Reading a Helical Binder Against an HPt Domain, One Change at a Time

The surface we study here is a stretch of helices on an HPt domain-containing protein from Gammaproteobacteria. One part is greasy, lined with leucine, valine, methionine and tyrosine. Beside it lies a patch of glycine, alanine and serine, where there is little side chain to fill space, and around that sit histidines and a lysine. HPt domains relay phosphoryl groups in bacterial signalling, using a conserved histidine.

The binder is a 75-residue minibinder with two long helices. Every structure and every outcome below is computed; no laboratory binding data enter, so whether any design binds is unknown.

Target sequence: MFNNMKQLDTELLVGYIDNLGVDVVRQMLALYIEQSQIYLDDIAETVENENQSGWQEACHKMKGAAGSVGLSVVHQQLVQVEKSTDEWPRKREYLALLKHENQLSITTFETWLDSQ

Starting binder sequence: QREERDRDRERREMRAEMLPLLRRITRLIRELRRAVRKKGGNEKDVKKVRKEIDKALLEFMEAHADIEDIFEDEQ

Predicted structure:
């Protein structure tokens, strides 16, 4: 099998369910969906303005949010690009990949949570 | 092997730092349930507690990055 990093840290999420309940985890997902779009819009703005400190700040915030809800692939992508000094066309490619993985991971989270 | 054990220790320490924030969220959820029952579902009180829960969850999410940075700075 190819790269097998799991999109979801299910051990973390099961821990949340056991301690807080499924309803709270569903609320966390709803908040992440809304907040991740805000962070992605902020990141996109820094690409348009070529703002390195803004890129790092917005990526940092999204990294924390993704890590806190167990989106392991999204989190790892942000770990890799947060402090990158690559050229802005390359950063635009990173943003496109990040948007794609974020949507896939949210869908996986929704499906996984519905089966709990 | 040393890298794996260090990473495992960091995960446990991270969870320990995040747990008090999760417990605060749990207490707020209990307050919400009490507010709904005790006041017959007063809409303003319920909305206020719901906003506090959303704020606490956002703080929890943002704290994760700050705590993670502490461990990364040791590298």
């Amino acid at each position: 099998m190819f790269n097998n990093m799991k999109q979801l840290d299910t051990e973390l999420l099961v821990g949340y369910i056991d301690n807080l309940g499924v309803d709270v985890v569903r609320q966390m997902l709803a908040l992440y969906i809304e907040q991740s779009q805000i962070y992605l819009d902020d990141i996109a703005e820094t690409v348009e303005n070529e703002n390195q400190s803004g890129w790092q700040e917005a990526c940092h915030k999204m990294k924390g949010a993704a890590g806190s809800v167990g989106l392991s692939v999204v989190h790892q992508q942000l770990v890799q690009v947060e402090k990158s000094t690559d050229e802005w066309p390359r950063k635009r490619e990173y943003l496109a990949l990040l948007k794609h993985e974020n949507q896939l991971s949210i869908t996986t989270f929704e499906t996984w949570l519905d089966s709990q | 092997q040393r890298e794996e054990r260090d990473r495992d220790r960091e995960r446990r320490e991270m969870r320990a730092e995040m747990l008090p924030l999760l417990r605060r969220i749990t207490r707020l959820i209990r307050e919400l349930r009490r507010a709904v029952r005790k006041k017959g579902g007063n809409e303003k009180d319920v909305k206020k507690v719901r906003k506090e829960i959303d704020k606490a969850l956002l703080e929890f999410m943002e704290a994760h990055a700050d705590i993670e940075d502490i461990f990364e700075d040791e590298q």

On the target, the greasy part includes L12, Y16, L20, V24, M28 and L31, the small-residue patch includes G64, G67 and S68, and the polar edge includes H60, K63 and H75. The starting binder has no dependable modelled placement on this surface, so its contacts cannot be listed. It is our first baseline. Try to guess each outcome before reading on.

The first design changes two residues of the binder's second helix, L58→F/A65→W. Neither old side chain has a contact we can name. Upon L58→F/A65→W, the complex with the target is predicted to form less readily, and the baseline stays. The new placement is also unreliable. A likely factor is bulk, since tryptophan is far larger than alanine, but the two changes are not separated.

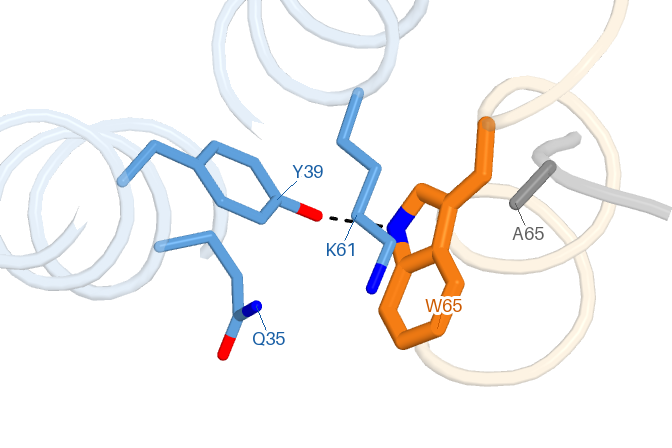
Close-up of A65→W, with the old binder laid onto the new pose: old side chain gray, new one orange, and target residues Q35, Y39 and K61 blue. The close-ups each come from a single predicted structure, whose polar contacts are dashed; some don't hold up in repeat predictions, and the text doesn't count them.

Next comes L22→S/D54→E, one change in each helix. Again the baseline offers no trustworthy contacts for either residue. Predicted annotation for L22→S/D54→E: affinity-reducing. The baseline is kept, and no dependable contacts appear. Serine is smaller and more polar than leucine, which may cost greasy contact, though D54→E could also be responsible.

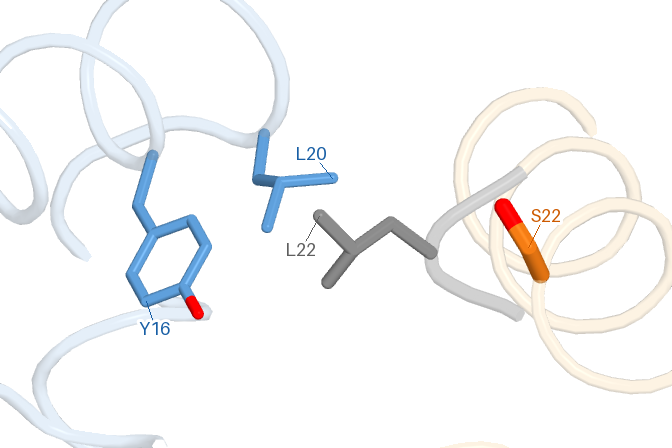
Close-up of L22→S, with target residues Y16 and L20 drawn.

The third design is L22→S/M61→Y/E62→M/A65→Y, with position 22 in the first helix and the rest in the second. What the old residues touch remains unknown. Against the target, this combination is predicted to make for a worse binder, so nothing is carried forward. The placement is still unsettled. With four changes at once, the contacts cannot tell us which one hurts.

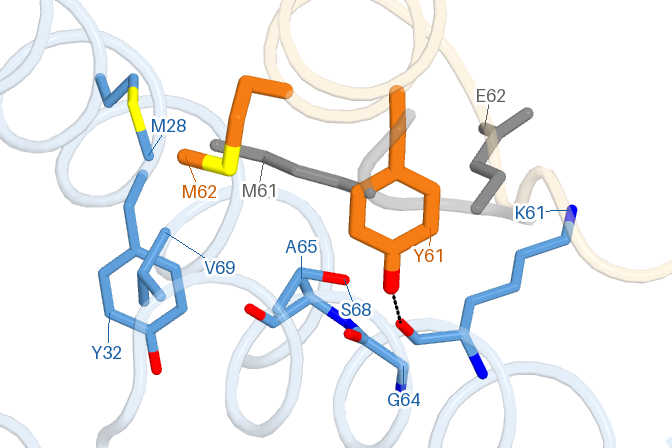
Close-up of M61→Y and E62→M, with target residues M28, Y32, K61, G64, A65, S68 and V69 drawn.

Now F60→I/D69→L, both in the second helix and both without assignable contacts beforehand. The F60→I/D69→L variant is predicted to be a weaker binder than the baseline, which is retained. No reliable contacts replace the missing ones. Leucine cannot offer the charge or hydrogen bonding of aspartate, a plausible cost near a polar edge, but the loss of the aromatic ring at 60 is tangled up with it.

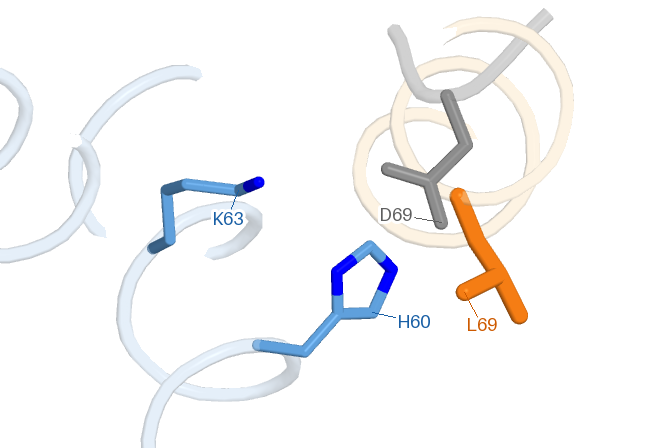
Close-up of D69→L, with target residues H60 and K63 drawn.

The following design takes neighbouring residues in the second helix, A65→E/D66→N. The old alanine and aspartate have no established partners. Looking at A65→E/D66→N, the predicted call is that it reduces binding. The baseline is unchanged, and the new side chains have no dependable partners either. Glutamate is larger than alanine and charged, so a poor fit at 65 is possible, but not isolated.

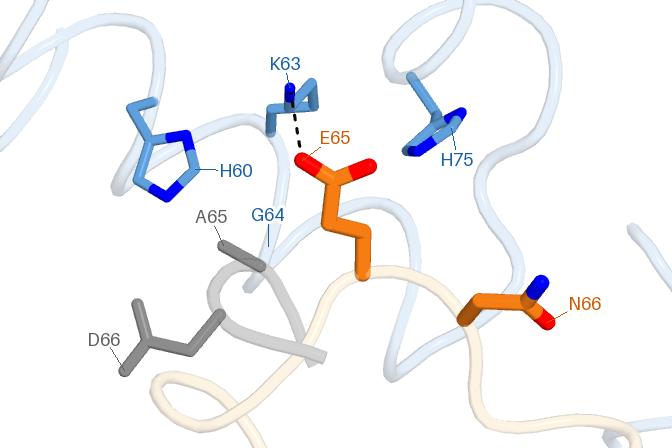
Close-up of A65→E and D66→N, with target residues H60, K63, G64 and H75 drawn.

In T26→V/L58→F, the first helix exchanges a hydroxyl for a greasy branch, and the second exchanges leucine for an aromatic ring. Neither old residue has a known contact. Upon T26→V/L58→F, the complex is predicted to form less readily. We return to the baseline. The new placement is no clearer, and the contacts do not explain the result.

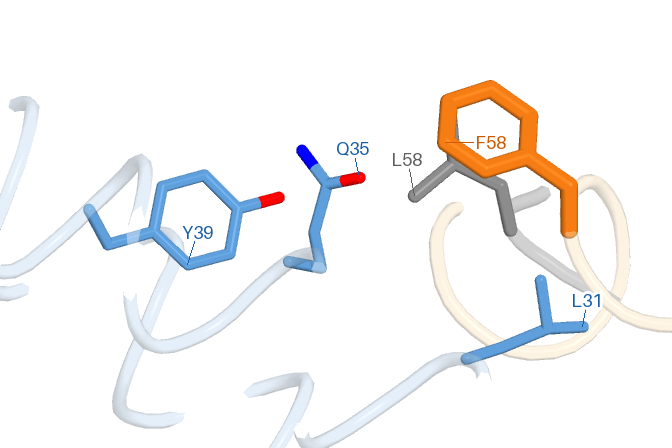
Close-up of L58→F, with target residues L31, Q35 and Y39 drawn.

E62→S/E68→D, in the second helix, removes one negative charge and shortens the side chain carrying another. The glutamates begin without identifiable partners. Predicted annotation for E62→S/E68→D: affinity-reducing. Neither change is adopted. Serine and aspartate gain no dependable contact, and nothing in the model says which change matters.

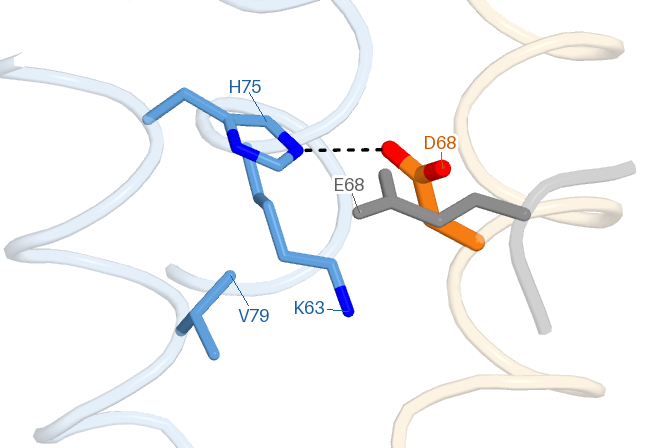
Close-up of E68→D, with target residues K63, H75 and V79 drawn.

The next design is broader: L22→R in the first helix, with L58→F/F60→Y/E62→M in the second. The old contacts are still undefined. Against the target, L22→R/L58→F/F60→Y/E62→M is predicted to make for a worse binder, and the baseline survives. No firm placement follows. Putting a charged arginine where a greasy leucine was may be costly, though three other changes share the blame.

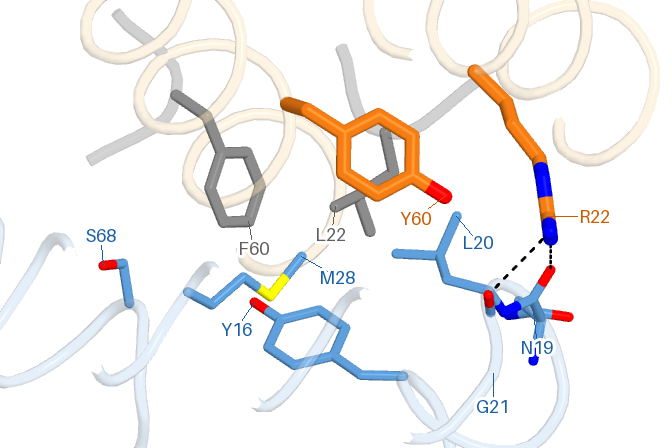
Close-up of F60→Y and L22→R, with target residues Y16, N19, L20, G21, M28 and S68 drawn.

D69→N/E72→R works on the acidic side of the second helix, and neither acid has a settled partner. The D69→N/E72→R variant is predicted to be a weaker binder than the baseline, so both acids remain. The new residues have no reliable contacts. Arginine reverses the charge at 72, which could be unfavourable if that position faces the target's lysine, but the pair does not isolate it.

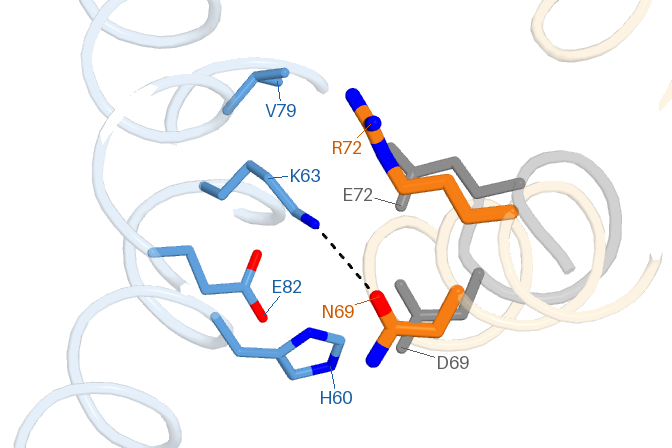
Close-up of D69→N and E72→R, with target residues H60, K63, V79 and E82 drawn.

R12→K/L57→I joins a charge-preserving change in the first helix to a change of greasy shape in the second. As before, the old residues have no dependable contacts. Looking at R12→K/L57→I, the predicted call is that it enhances binding, and both changes enter the baseline. The modelled placement is now settled enough to read. I57 rests against the target's Q27, M28 and L31, while K12 has no lasting contact. A greasy side chain suits M28 and L31, but leucine is greasy too, so this does not explain the gain over L57.

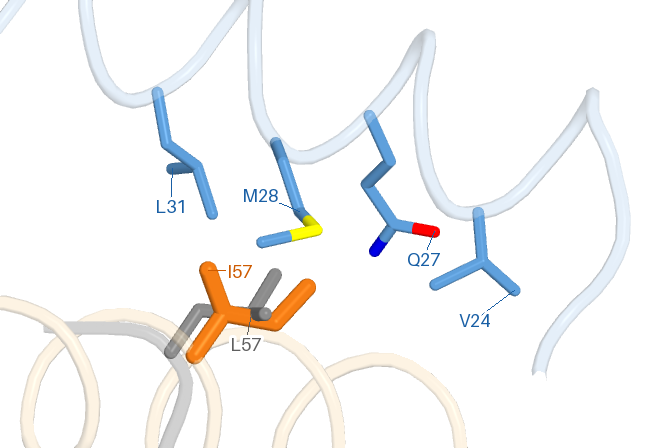
Close-up of L57→I, with target residues V24, Q27, M28 and L31 drawn.

With contacts now visible, consider V36→Q/D69→N. V36, in the first helix, has no stable target contact. D69, in the second, hydrogen-bonds to the target's H60, lies against it, and forms a salt bridge with K63. Upon V36→Q/D69→N, the complex is predicted to form much less readily, and the baseline holds. The dependable placement is lost. Asparagine cannot keep a salt bridge, but V36→Q came with it, so the cause stays open.

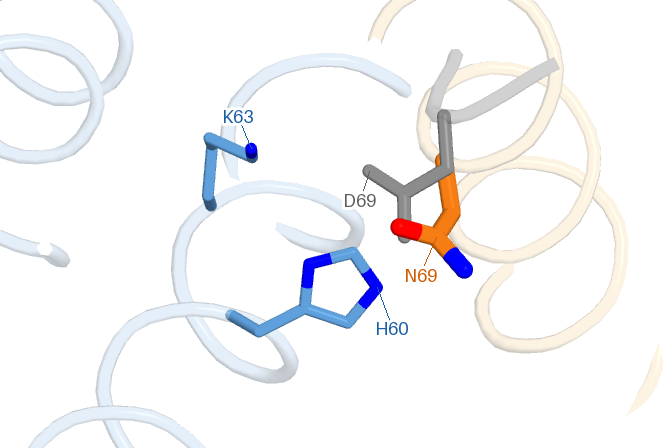
Close-up of D69→N, with target residues H60 and K63 drawn.

D54→F/H64→K changes two second-helix residues. D54 hydrogen-bonds to the target's Q27 and touches L31; H64 lies over G64, G67 and S68. Predicted annotation for D54→F/H64→K: strongly affinity-reducing. The baseline keeps D54 and H64, and no reliable contacts remain in the variant. Phenylalanine's side chain cannot hydrogen-bond to Q27 as aspartate does, which may contribute, but H64→K is not separated from it.

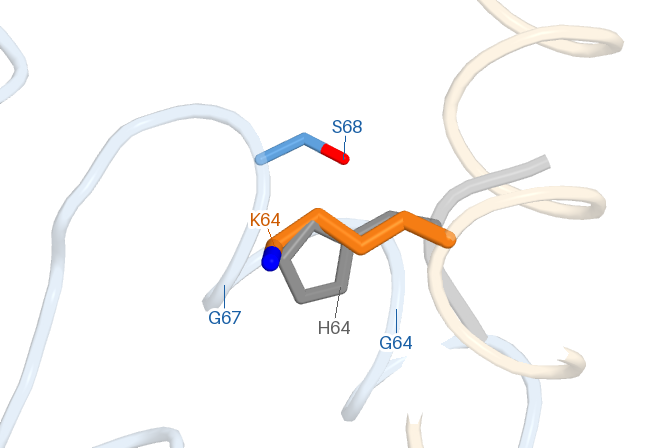
Close-up of H64→K, with target residues G64, G67 and S68 drawn.

In R15→E/I29→V/F60→Y/E68→K, the first two changes are in the first helix and the others in the second. R15 forms a salt bridge with the target's D9 and touches L12; I29 meets L20 and V24; F60 meets Y16, M28 and S68; E68 hydrogen-bonds to H75 and lies against it. Against the target, this set is predicted to make for a worse binder, and none of it is kept. The placement dissolves. R15→E would set negative charge near D9, a probable penalty, though not an isolated one.

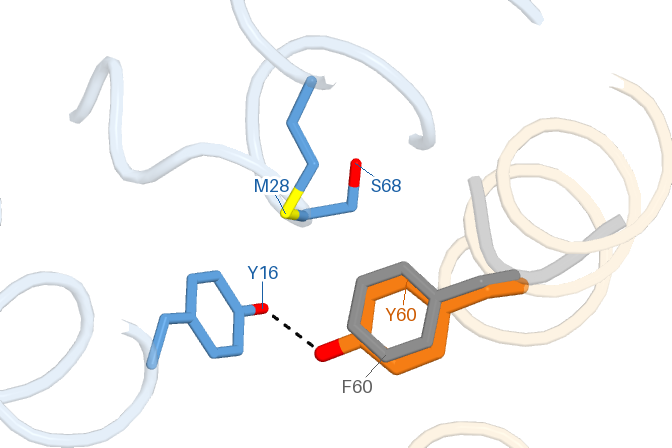
Close-up of F60→Y, with target residues Y16, M28 and S68 drawn.

R5→P/H64→V/E68→I/E72→D has one change near the start of the first helix and three along the second. R5 makes no lasting contact, H64 covers G64, G67 and S68, E68 engages H75, and E72 forms a salt bridge with K63. The R5→P/H64→V/E68→I/E72→D variant is predicted to be a much stronger binder than the baseline, and all four changes are carried forward. V64 now touches S68, I68 meets G67 and H75, and D72 hydrogen-bonds to H75; P5 touches nothing steadily. Elsewhere, L22 reaches L20, T26 hydrogen-bonds to the backbone of N19, and I57 adds V24, while M61 loses A65 and D69 loses its hydrogen bond to H60. Nonpolar side chains at 64 and 68 may suit the small-residue patch, but the four changes share the credit.

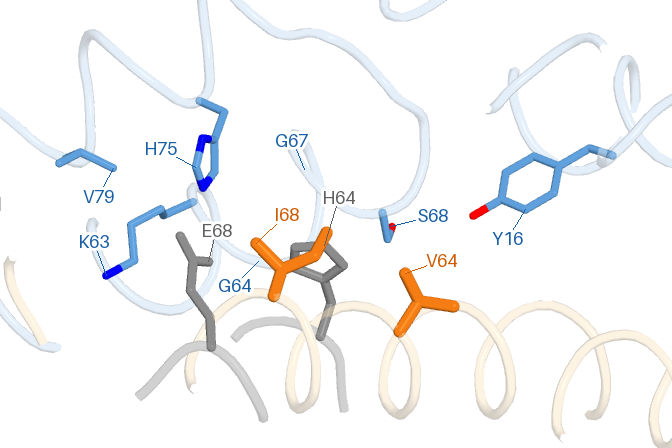
Close-up of E68→I and H64→V, with target residues Y16, K63, G64, G67, S68, H75 and V79 drawn.

D54→E/V64→A is a modest-looking pair in the second helix. D54 holds its hydrogen bond to Q27 and its contact with L31, and V64 rests on S68. Looking at D54→E/V64→A, the predicted call is that it strongly reduces binding. D54 and V64 stay in the baseline. The variant has no trustworthy placement. Glutamate keeps the charge but is longer, and alanine offers less greasy surface; either could matter.

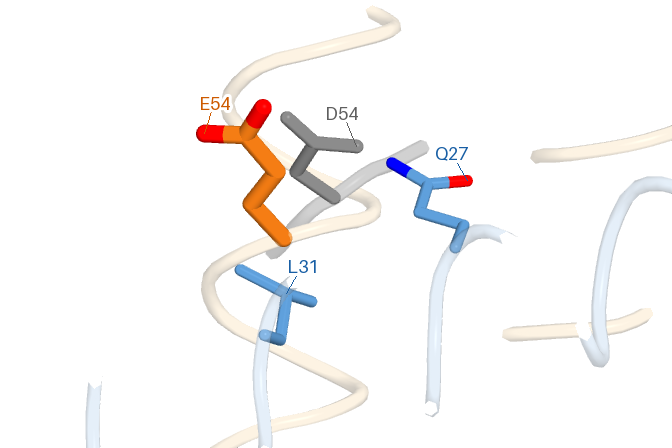
Close-up of D54→E, with target residues Q27 and L31 drawn.

D54→Y/D69→Q removes two negative charges from the second helix. D54 is bonded to Q27 and touching L31, and D69 is paired with K63. Upon D54→Y/D69→Q, the complex is predicted to form much less readily, so both aspartates remain. The settled contacts vanish. Tyrosine is much bulkier than aspartate and glutamine carries no charge to pair with K63, but the design cannot apportion the loss.

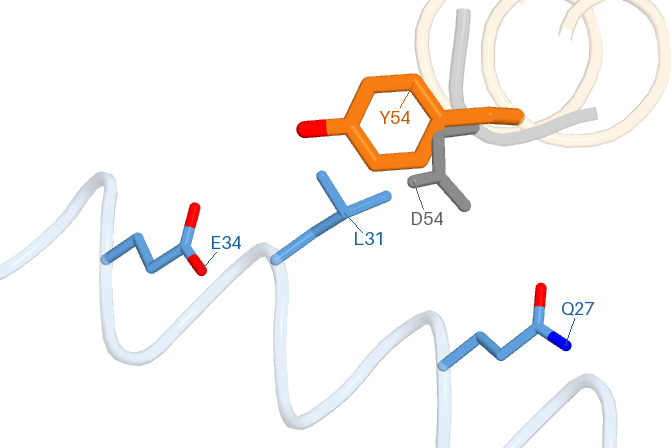
Close-up of D54→Y, with target residues Q27, L31 and E34 drawn.

R15→N/D54→N/L58→I/M61→I spans both helices. R15 is now in a salt bridge with the target's E11, D54 engages Q27 and L31, L58 meets L31 and Q35, and M61 meets M28, Y32 and V69. Predicted annotation for R15→N/D54→N/L58→I/M61→I: strongly affinity-reducing. The baseline is untouched, and the variant has no dependable contacts. Asparagine at 15 cannot form the salt bridge with E11, one possible cost among four changes.

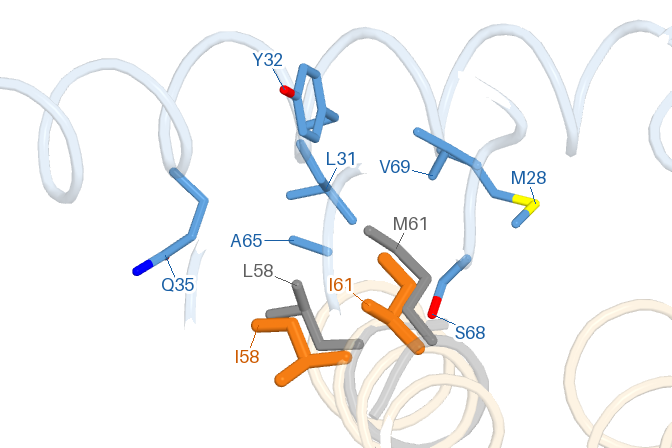
Close-up of M61→I and L58→I, with target residues M28, L31, Y32, Q35, A65, S68 and V69 drawn.

I68→V/D69→N alters adjacent second-helix residues. I68 touches G67 and H75, while D69 forms its salt bridge with K63. Against the target, I68→V/D69→N is predicted to make for a better binder, and both changes join the baseline. V68 meets G64 and G67. N69 hydrogen-bonds to H60 and K63 and to the backbone of H60 and G64. M18 gains Y16 and M61 gains L31, while L22 loses Y16, and D54 and L58 both lose L31. The added hydrogen bonds may outweigh the lost charge pair, but the partner change is not separated.

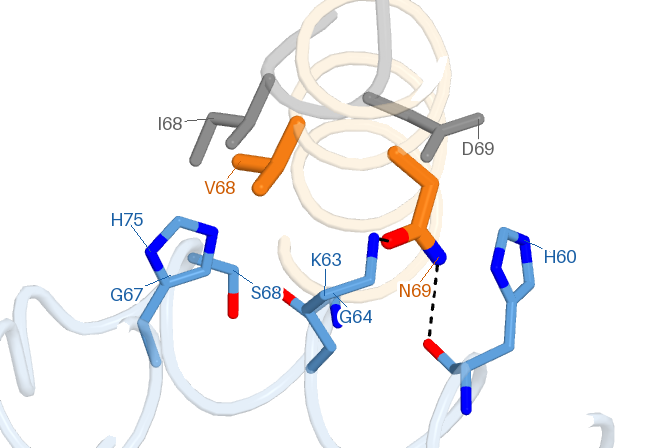
Close-up of I68→V and D69→N, with target residues H60, K63, G64, G67, S68 and H75 drawn.

This last baseline is the best design overall, predicted to bind far better than the starting one. It carries R5→P/R12→K/L57→I/H64→V/E68→V/D69→N/E72→D.

Final binder sequence: QREEPDRDRERKEMRAEMLPLLRRITRLIRELRRAVRKKGGNEKDVKKVRKEIDKAILEFMEAVADIVNIFDDEQ

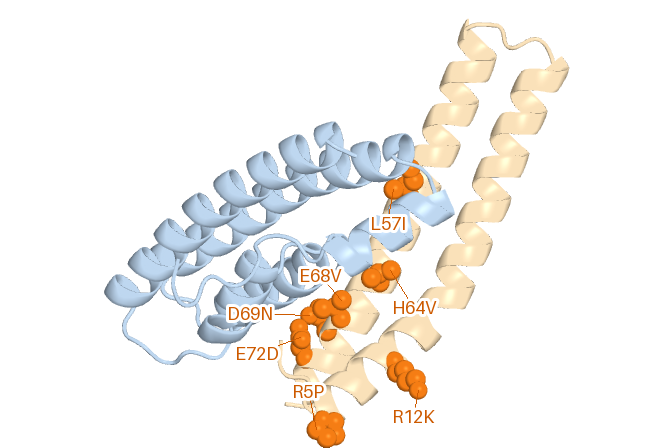
The whole final complex, with the target pale blue, the binder pale orange, and side chains that differ from the start shown as orange spheres.

What does this target want from a binder? For the greasy part, the predictions favor nonpolar side chains from both helices: M18, L22, I25 and I29 from the first, and I57, F60 and M61 from the second. Serine or arginine at 22, isoleucine or tyrosine at 60 or 61, and phenylalanine or isoleucine at 58 all appear in losing designs, though never alone.

Beside the greasy part, D54 is best left as aspartate for its hydrogen bond to Q27; glutamate, phenylalanine, tyrosine and asparagine all came with losses, each time in company. Over the small-residue patch, the predictions favor valine at 64 and 68 and the small alanine at 65. Lysine or alanine at 64, aspartate or lysine at 68, and anything larger at 65 fared poorly in combination.

At the polar edge, N69 and D72 serve H60, K63 and H75. Position 69 needs care: asparagine appears in two losing designs and one winning one, so its value seems to depend on its surroundings. Leucine and glutamine there, and arginine at 72, came only with losses. On the first helix, keep R15 positive to face the target's acids, since glutamate and asparagine both appeared in losing sets. One blemish remains: D73 lies near the target's E82, like charge beside like, and no design here tests a remedy.